The site on this helix-turn-helix domain-containing protein posed a problem of mixed chemistry. Nonpolar side chains from its helices, strands and loops lay among acidic and basic groups, so a binder had to cover an oily surface without stranding charges away from water. A ranked series of nanobody (VHH) variants was compared at this site. All structures and effects on binding were computed, and none was measured.

Target sequence: MQLIFNSREELERFIQNEIVDTSEALEILGCSRQNLNDLIKRGKIKPIKEMKRDRLFFKSDILARKEGR

Starting nanobody: QLQLVESGGGLVQAGGSMRLSCAASGSSSYIYEGWHRQAPGKQRELVAAILGDILLYDDSVKGRFTISRDNTKNTVYLQMNSLKVEDTAVYYCARVALSGGFRFYWGQGTQVTVSS

Backbone model:
Amino acid sequence: MQLIFNSREELERFIQNEIVDTSEALEILGCSRQNLNDLIKRGKIKPIKEMKRDRLFFKSDILARKEGR
Amino acid sequence: QLQLVESGGGLVQAGGSMRLSCAASGSSSYIYEGWHRQAPGKQRELVAAILGDILLYDDSVKGRFTISRDNTKNTVYLQMNSLKVEDTAVYYCARVALSGGFRFYWGQGTQVTVSS
Repeated sequence: MQLIFNSREELERFIQNEIVDTSEALEILGCSRQNLNDLIKRGKIKPIKEMKRDRLFFKSDILARKEGR
Repeated sequence: QLQLVESGGGLVQAGGSMRLSCAASGSSSYIYEGWHRQAPGKQRELVAAILGDILLYDDSVKGRFTISRDNTKNTVYLQMNSLKVEDTAVYYCARVALSGGFRFYWGQGTQVTVSS
């Protein structure tokens, strides 16, 4: 993946469009939080960061998992 | 209102080193911490960033610049070695926090001038 966000607007658009939190990931996958936790534990989805009360993902990784069921 | 405090800029001779700092008040979880620069007559460009756990560098600075974070001080550093005249620019710190949504913060910029 080539990341191109040089300007202020490009960075803001990239973050808004390409990064999702746990809640949005669950909505896209159509699964429970426990199911998502299990997928991460088994290495089927890899977050780009784990935070104290949330996780971050590339939206493309979530979409790819949904499509490959 | 949260404000980013940039420091460390100035005048340096080519071949020299300089470290930029970007401190933020408060204790937020940042998902992006990066440095962008704008040289005279050029468009702003990404220099280096920490996106989640991923480190990003522009090709022109790889091997010369290092981005790092000190979580105890809520500060991000840009160590710049082997500076070139082409590195002359205003350097802007950017951070993105996740707090009920994405929140974007930009510093006012610090001038770096590399003389030959």

Residues were numbered sequentially along each chain, without an antibody numbering scheme. Every mutation was made in the binder, and each candidate was compared with the baseline, the best design up to that point. At the start, all three binding loops (CDR1, CDR2 and CDR3) met the target, as did framework residues H36, L46 and W106.

The first candidate carried Y to M at position 32 and F to K at position 102, and the predicted verdict was a greatly impaired binder. Y32 in CDR1 had rested on target F5 and L11, and F102 in CDR3 on target I15, Q16 and I19. The variant could not be placed reliably. Removing two rings from largely nonpolar patches was a plausible cause, although the mutations were not separated. Neither was kept.

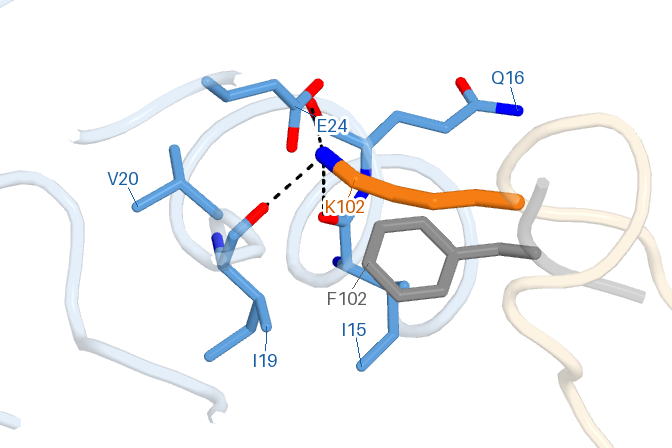
F to K at position 102 near target I15, Q16 and I19, with the old side chain gray, the new one orange and target residues blue. Here and below, any dashes link polar atoms that lie close in one sampled model; the text goes by what most predictions agree on, which may be fewer bonds.

L to F at position 56 was flagged as likely to bind far more loosely than the baseline in the prediction. This CDR2 leucine had lain against target L3 and F5. Phenylalanine preserved the nonpolar character in a larger, flatter shape, but no dependable complex emerged, leaving no new contacts to explain the loss. The starting design remained the baseline.

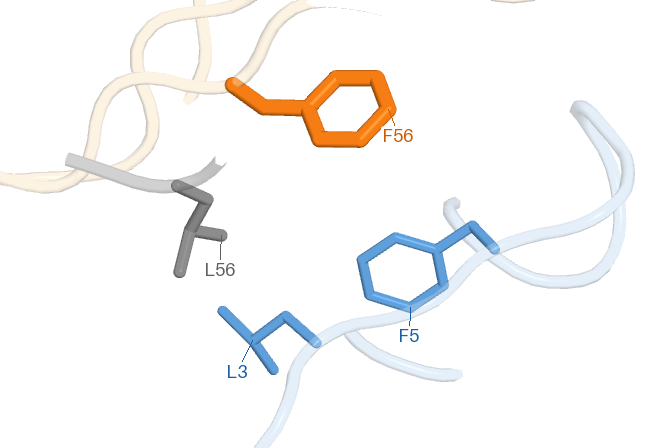
L to F at position 56, beside target L3 and F5.

According to the structural model, L to K at position 98 with F to Y at position 104 increased binding. Binder L98 had touched only target M51, whereas lysine kept that contact, reached target L56 and formed a salt bridge with target D21. Its hydrocarbon stem and charged tip seemed suited to a nonpolar patch beside an acid. Binder Y104 stayed on target E12 and I15, left Q16 and made a hydrogen bond to the E12 backbone. This comparison could not divide the credit, and both CDR3 mutations were carried forward.

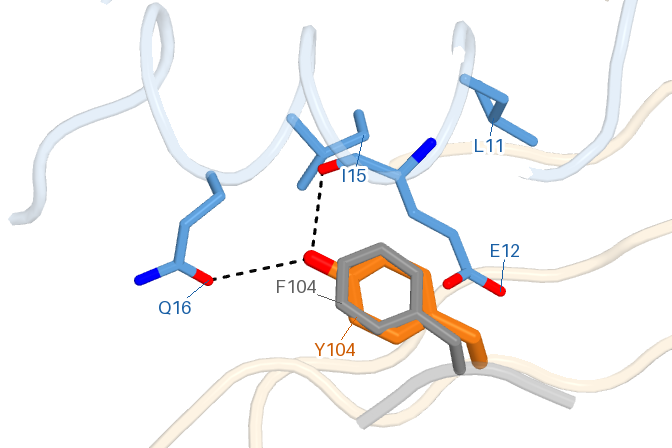
F to Y at position 104, with target L11, E12, I15 and Q16.

With F to I at position 102, the predicted affinity fell. The ring had spanned target I15 and I19, but isoleucine reached only I15. Binder I31 also traded target I48 and K49 for I15, and binder K98 lost target L56. The shorter, branched side chain apparently covered too little of this nonpolar patch, and F102 was retained.

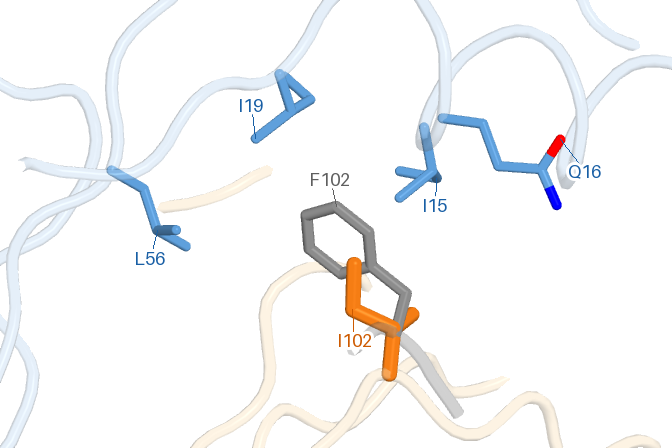
F to I at position 102, among target I15, Q16, I19 and L56.

Once the binder acquired S to T at position 29, the complex was expected to be about as stable as before. The CDR1 serine had only grazed target K49 and M51, and threonine, with its extra methyl group, settled against M51. That small contact seemed to add little, so the baseline was unchanged.

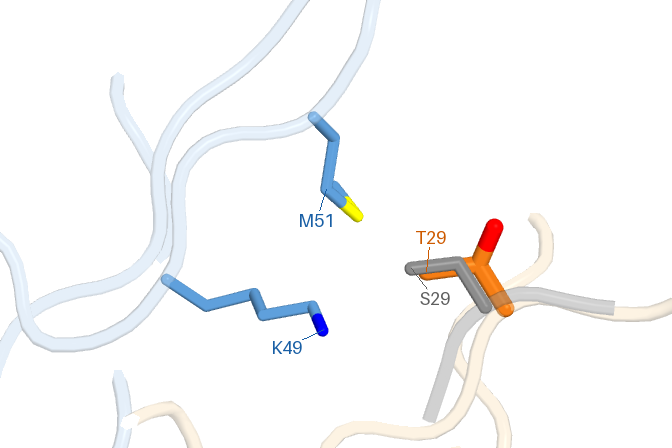
S to T at position 29, next to target K49 and M51.

Y to R at position 104 appeared to impair predicted binding severely. Tyrosine had lain on target E12 and I15 while hydrogen bonding to the E12 backbone, and the arginine variant had no trustworthy placement. Although arginine can pair with glutamate, the result suggested that this stretch of helix was better served by an aromatic face than by an opposite charge. The mutation was dropped.

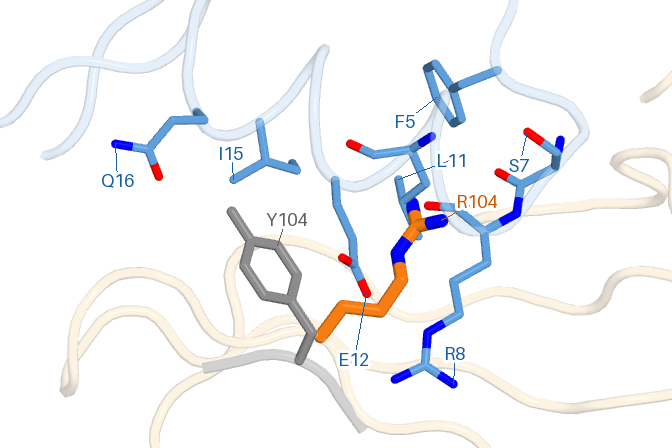
Y to R at position 104, laid onto the earlier design's pose, with target R8, L11, E12, I15 and Q16.

For the candidate combining Y to W at position 30, L to R at position 51 and F to Y at position 102, the computed verdict was a much poorer binder. Binder Y30 had brushed target K49, L51 had sat on target F14 and F58, and F102 had covered target I15 and I19. No convincing complex was obtained. Placing a charge against two phenylalanines may have been costly, but any of the three mutations could have contributed, and none was retained.

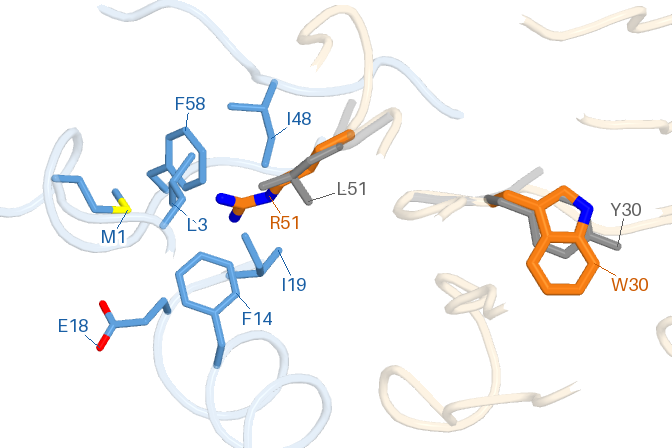
L to R at position 51 and Y to W at position 30, laid onto the earlier design's pose, with target residues including F14, I48 and F58.

S to E at position 29 was marked as probably tighter than the baseline in the model. Where serine had hardly reached target K49 and M51, glutamate lay along M51 and K52 and hydrogen bonded to the K52 backbone. Its greater length presumably brought an acceptor within range of this target loop. No salt bridge was seen, despite the nearby lysines. E29 joined the baseline.

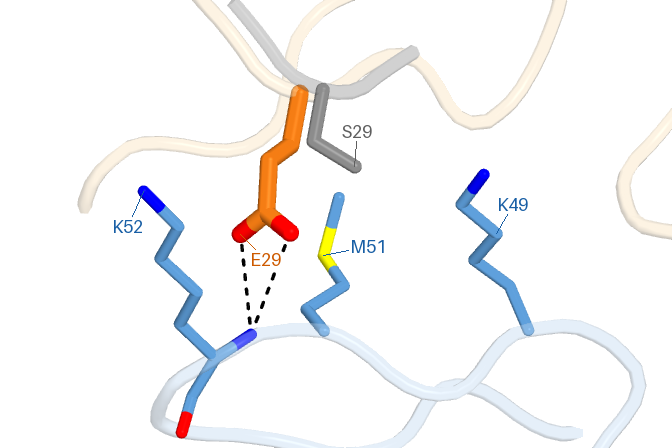
S to E at position 29, with target K49, M51 and K52.

In the structural model, Y to F at position 104 left binding essentially unaffected. The reversion removed the hydrogen bond to the backbone of target E12, but the ring stayed on E12 and I15 and regained Q16. The hydroxyl therefore seemed dispensable, which pointed to binder K98 as the likelier source of the earlier paired gain. The baseline kept Y104.

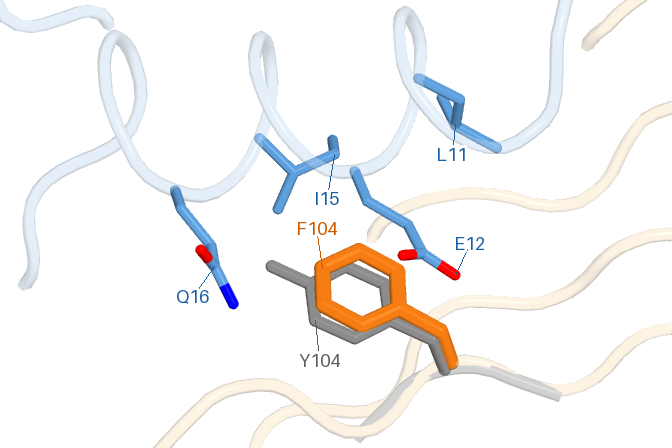
Y to F at position 104, against target L11, E12, I15 and Q16.

With Y to I at position 32, G to N at position 52 and K to L at position 98, the computed affinity fell steeply. The mutations removed the ring that met target F5 and L11, added a side chain where glycine had skimmed target I48 and K49, and eliminated the charge paired with target D21. Each was a possible liability, but the variant's position on the target was too uncertain to distinguish them. The baseline stood.

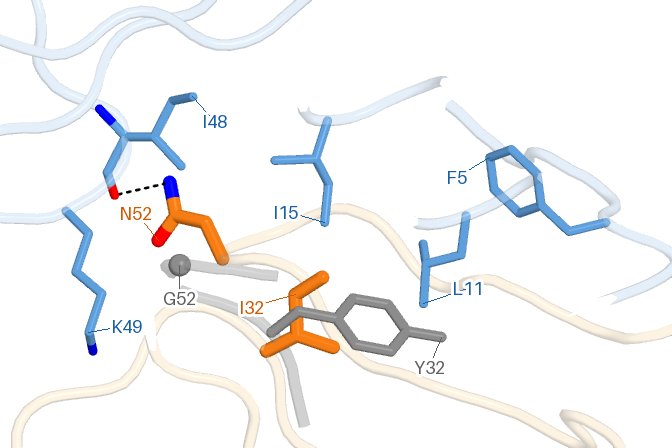
Y to I at position 32 and G to N at position 52, with target F5, L11, I15, I48 and K49.

Given E to Y at position 29 and K to F at position 98, the complex was predicted to be less stable. Tyrosine kept target M51 but lost both the packing and the hydrogen bond to target K52. Phenylalanine touched target D21, M51 and L56, as lysine had, without the salt bridge. Together the rings apparently failed to replace the two polar interactions, and neither was adopted.

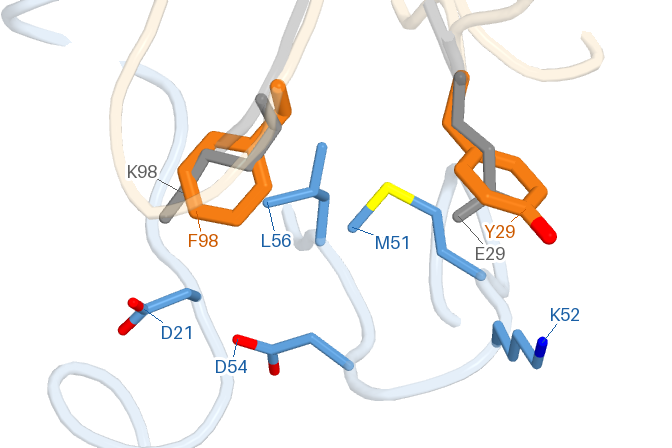
K to F at position 98 and E to Y at position 29, near target D21, M51, K52 and L56.

E to K at position 29 appeared to weaken modelled binding. Glutamate had engaged target M51 and K52, whereas lysine found no lasting partner. Binder K98 also lost target M51, and binder I31 moved from target I48 and K49 to I15. The missing hydrogen bond, perhaps compounded by repulsion from the target's lysines, offered a reasonable explanation. E29 stayed.

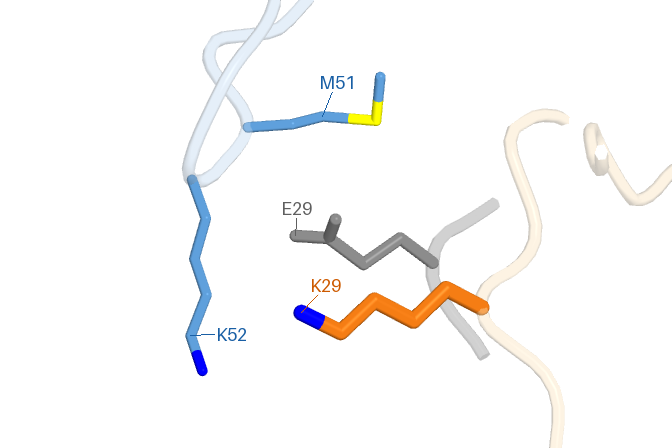
E to K at position 29, beside target M51 and K52.

The next candidate carried L to V at position 51, and was predicted to be a far weaker binder. Leucine had contacted target L3, F14 and F58, while valine, one carbon smaller, kept only the two phenylalanines. Binder E29 also stopped packing against target K52, and binder I31 left target I48 and K49. New contacts elsewhere with target I15 and F5 evidently did not compensate. This hydrophobic cluster seemed to need the reach and shape of leucine, which was retained.

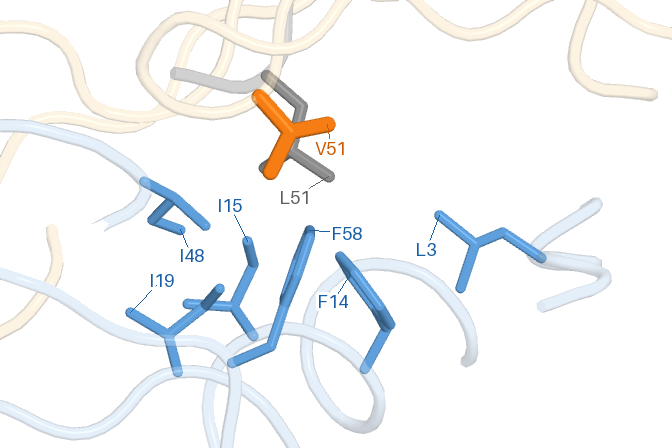
L to V at position 51, among target L3, F14, I48 and F58.

The combination of I to M at position 54, L to F at position 56 and Y to F at position 104 was flagged in the prediction as probably tighter than the baseline. Binder I54 had touched only target F58, and the longer, flexible methionine added I48. Binder F56 met target M1 and L3 in place of L3 and F5, while F104 exchanged the hydrogen bond to target E12 for contact with Q16. In the framework, H36 and L46 lost their hydrogen bonds to target N6 but gained packing on target F5 and L3, respectively, and Q43 reached N6.

All three mutations were carried forward. The change at position 104 had been neutral alone, so the CDR2 pair was the likelier source of the gain. Yet F56 had fared very badly in the starting design, suggesting that its value depended on the surrounding residues.

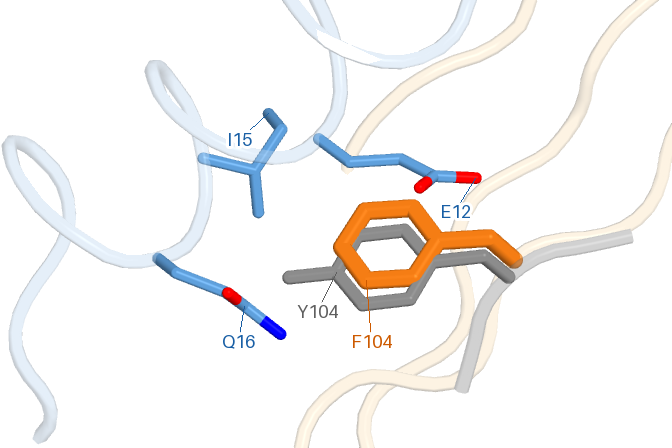
Y to F at position 104, with target E12, I15 and Q16.

According to the model, F to I at position 56 with F to Y at position 102 sharply decreased binding. Isoleucine held target L3 but lost M1, and tyrosine kept target I15 and I19 while adding Q16. Binder Y32 lost target F5, and binder I31 again swapped target I48 and K49 for I15. Reduced cover of the target's N terminus or a hydroxyl beside nonpolar residues could have been responsible. Both mutations were discarded.

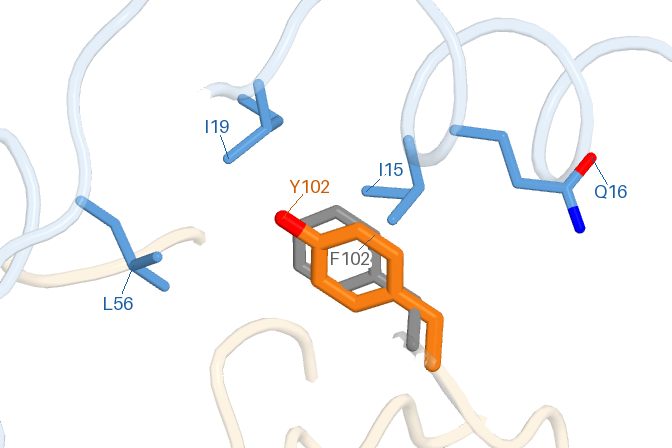
F to Y at position 102, near target I15, Q16, I19 and L56.

With F to W at position 56, the expected affinity declined. Despite its size, tryptophan touched only target L3 and gave up M1. Binder M54 lost target I48, and hydrogen bonds disappeared between the backbones of binder L46 and target F5 and between binder W106 and target E12. The larger ring probably disturbed the wider fit, and F56 was kept.

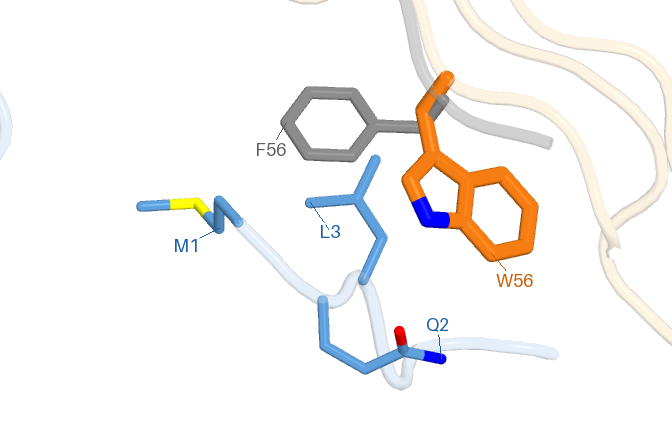
F to W at position 56, alongside target M1, Q2 and L3.

When the binder took on I to V at position 31, the modelled complex was about as stable as before. Isoleucine had contacted target I48, K49 and L56. Valine kept only the last of these, while binder Y32 gained target I15. The lost contacts seemed either minor or offset by the new one. I31 remained in the baseline.

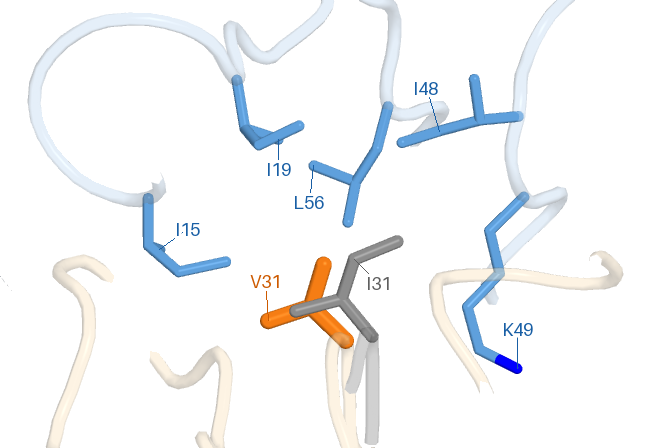
I to V at position 31, with target I15, I48, K49 and L56.

Together, E to D at position 29, L to Y at position 51 and F to R at position 102 appeared to impair computed binding greatly. They shortened the acid that had reached the backbone of target K52, set a bulkier, more polar group against target F14 and F58, and put a charge where a ring had covered target I15 and I19. Any of these might have spoiled the fit, but there was no reliable model of the complex to show which. None was carried forward.

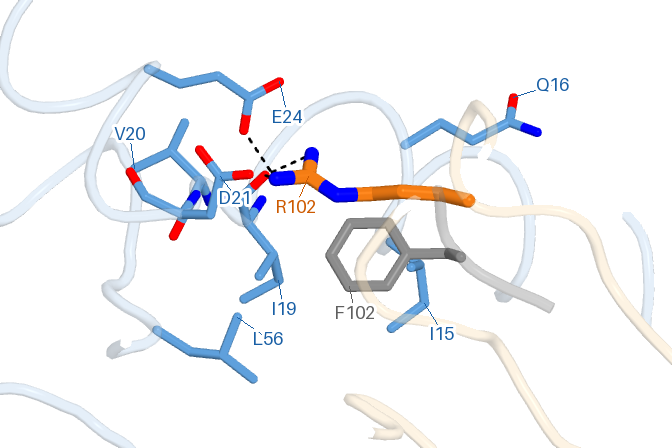
F to R at position 102, with target I15, Q16, I19, D21 and E24.

For the candidate with Y to S at position 30, I to L at position 31 and Y to E at position 32, the predicted verdict was a severely impaired binder. Binder S30 made a backbone hydrogen bond to target K49, which tyrosine had scarcely touched. Binder L31 kept target L56 but exchanged I48 and K49 for I15 and I19. Binder E32 formed a salt bridge with target R8 and lay on L11 and I15, abandoning F5. The whole binder shifted, and its H36 and Q43 lost target F5 and N6, respectively. The new polar bonds apparently did not repay the altered packing, and the candidate was set aside.

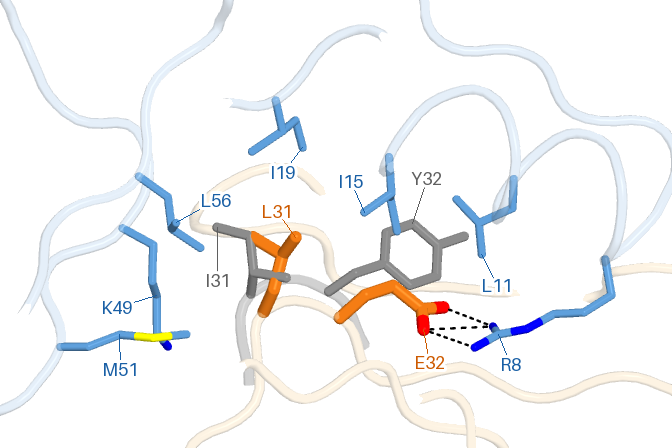
I to L at position 31 and Y to E at position 32, with target R8, L11, I15, I19 and L56.

The best design overall differed from the start by S to E at position 29, I to M at position 54, L to F at position 56 and L to K at position 98, with position 104 back at phenylalanine. It was predicted to bind far better than the starting nanobody, and its interface was modelled with confidence.

Final nanobody: QLQLVESGGGLVQAGGSMRLSCAASGSSEYIYEGWHRQAPGKQRELVAAILGDMLFYDDSVKGRFTISRDNTKNTVYLQMNSLKVEDTAVYYCARVAKSGGFRFYWGQGTQVTVSS

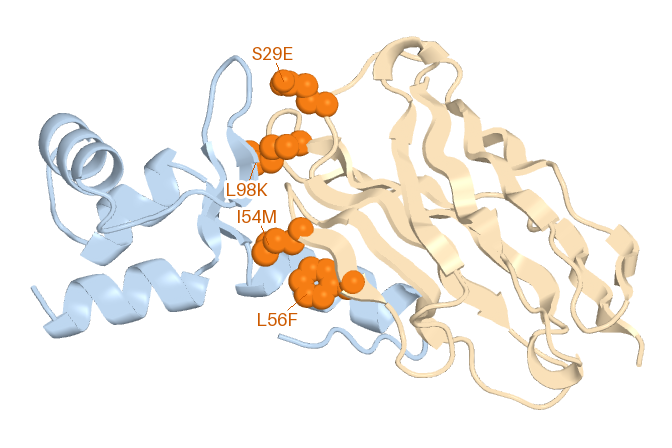
The whole final complex, with the target pale blue, the binder pale orange and the side chains that differ from the start as orange spheres.

For this target, the predictions favored a closely fitted nonpolar core. On the binder, this meant leucine at 51 against target F14 and F58, phenylalanine at 102 over target I15 and I19, and phenylalanine or tyrosine at 104 on target E12 and I15. Tyrosine at 32 probably belonged to that core, although it was never changed alone, while position 31 accepted isoleucine or valine. Methionine at 54 and phenylalanine at 56 were favored in combination, covering target I48, F58 and the N terminus. Around the core, the predictions preferred long, charged side chains that both packed and found a polar partner: glutamate at 29 for the backbone of target K52, and lysine at 98 for target D21. They argued against smaller, branched residues at 51 or 102, tryptophan at 56, lysine at 29 and arginine at 104. Charges at 32, 51 or 102 also seemed best avoided, although each was tried only alongside other mutations.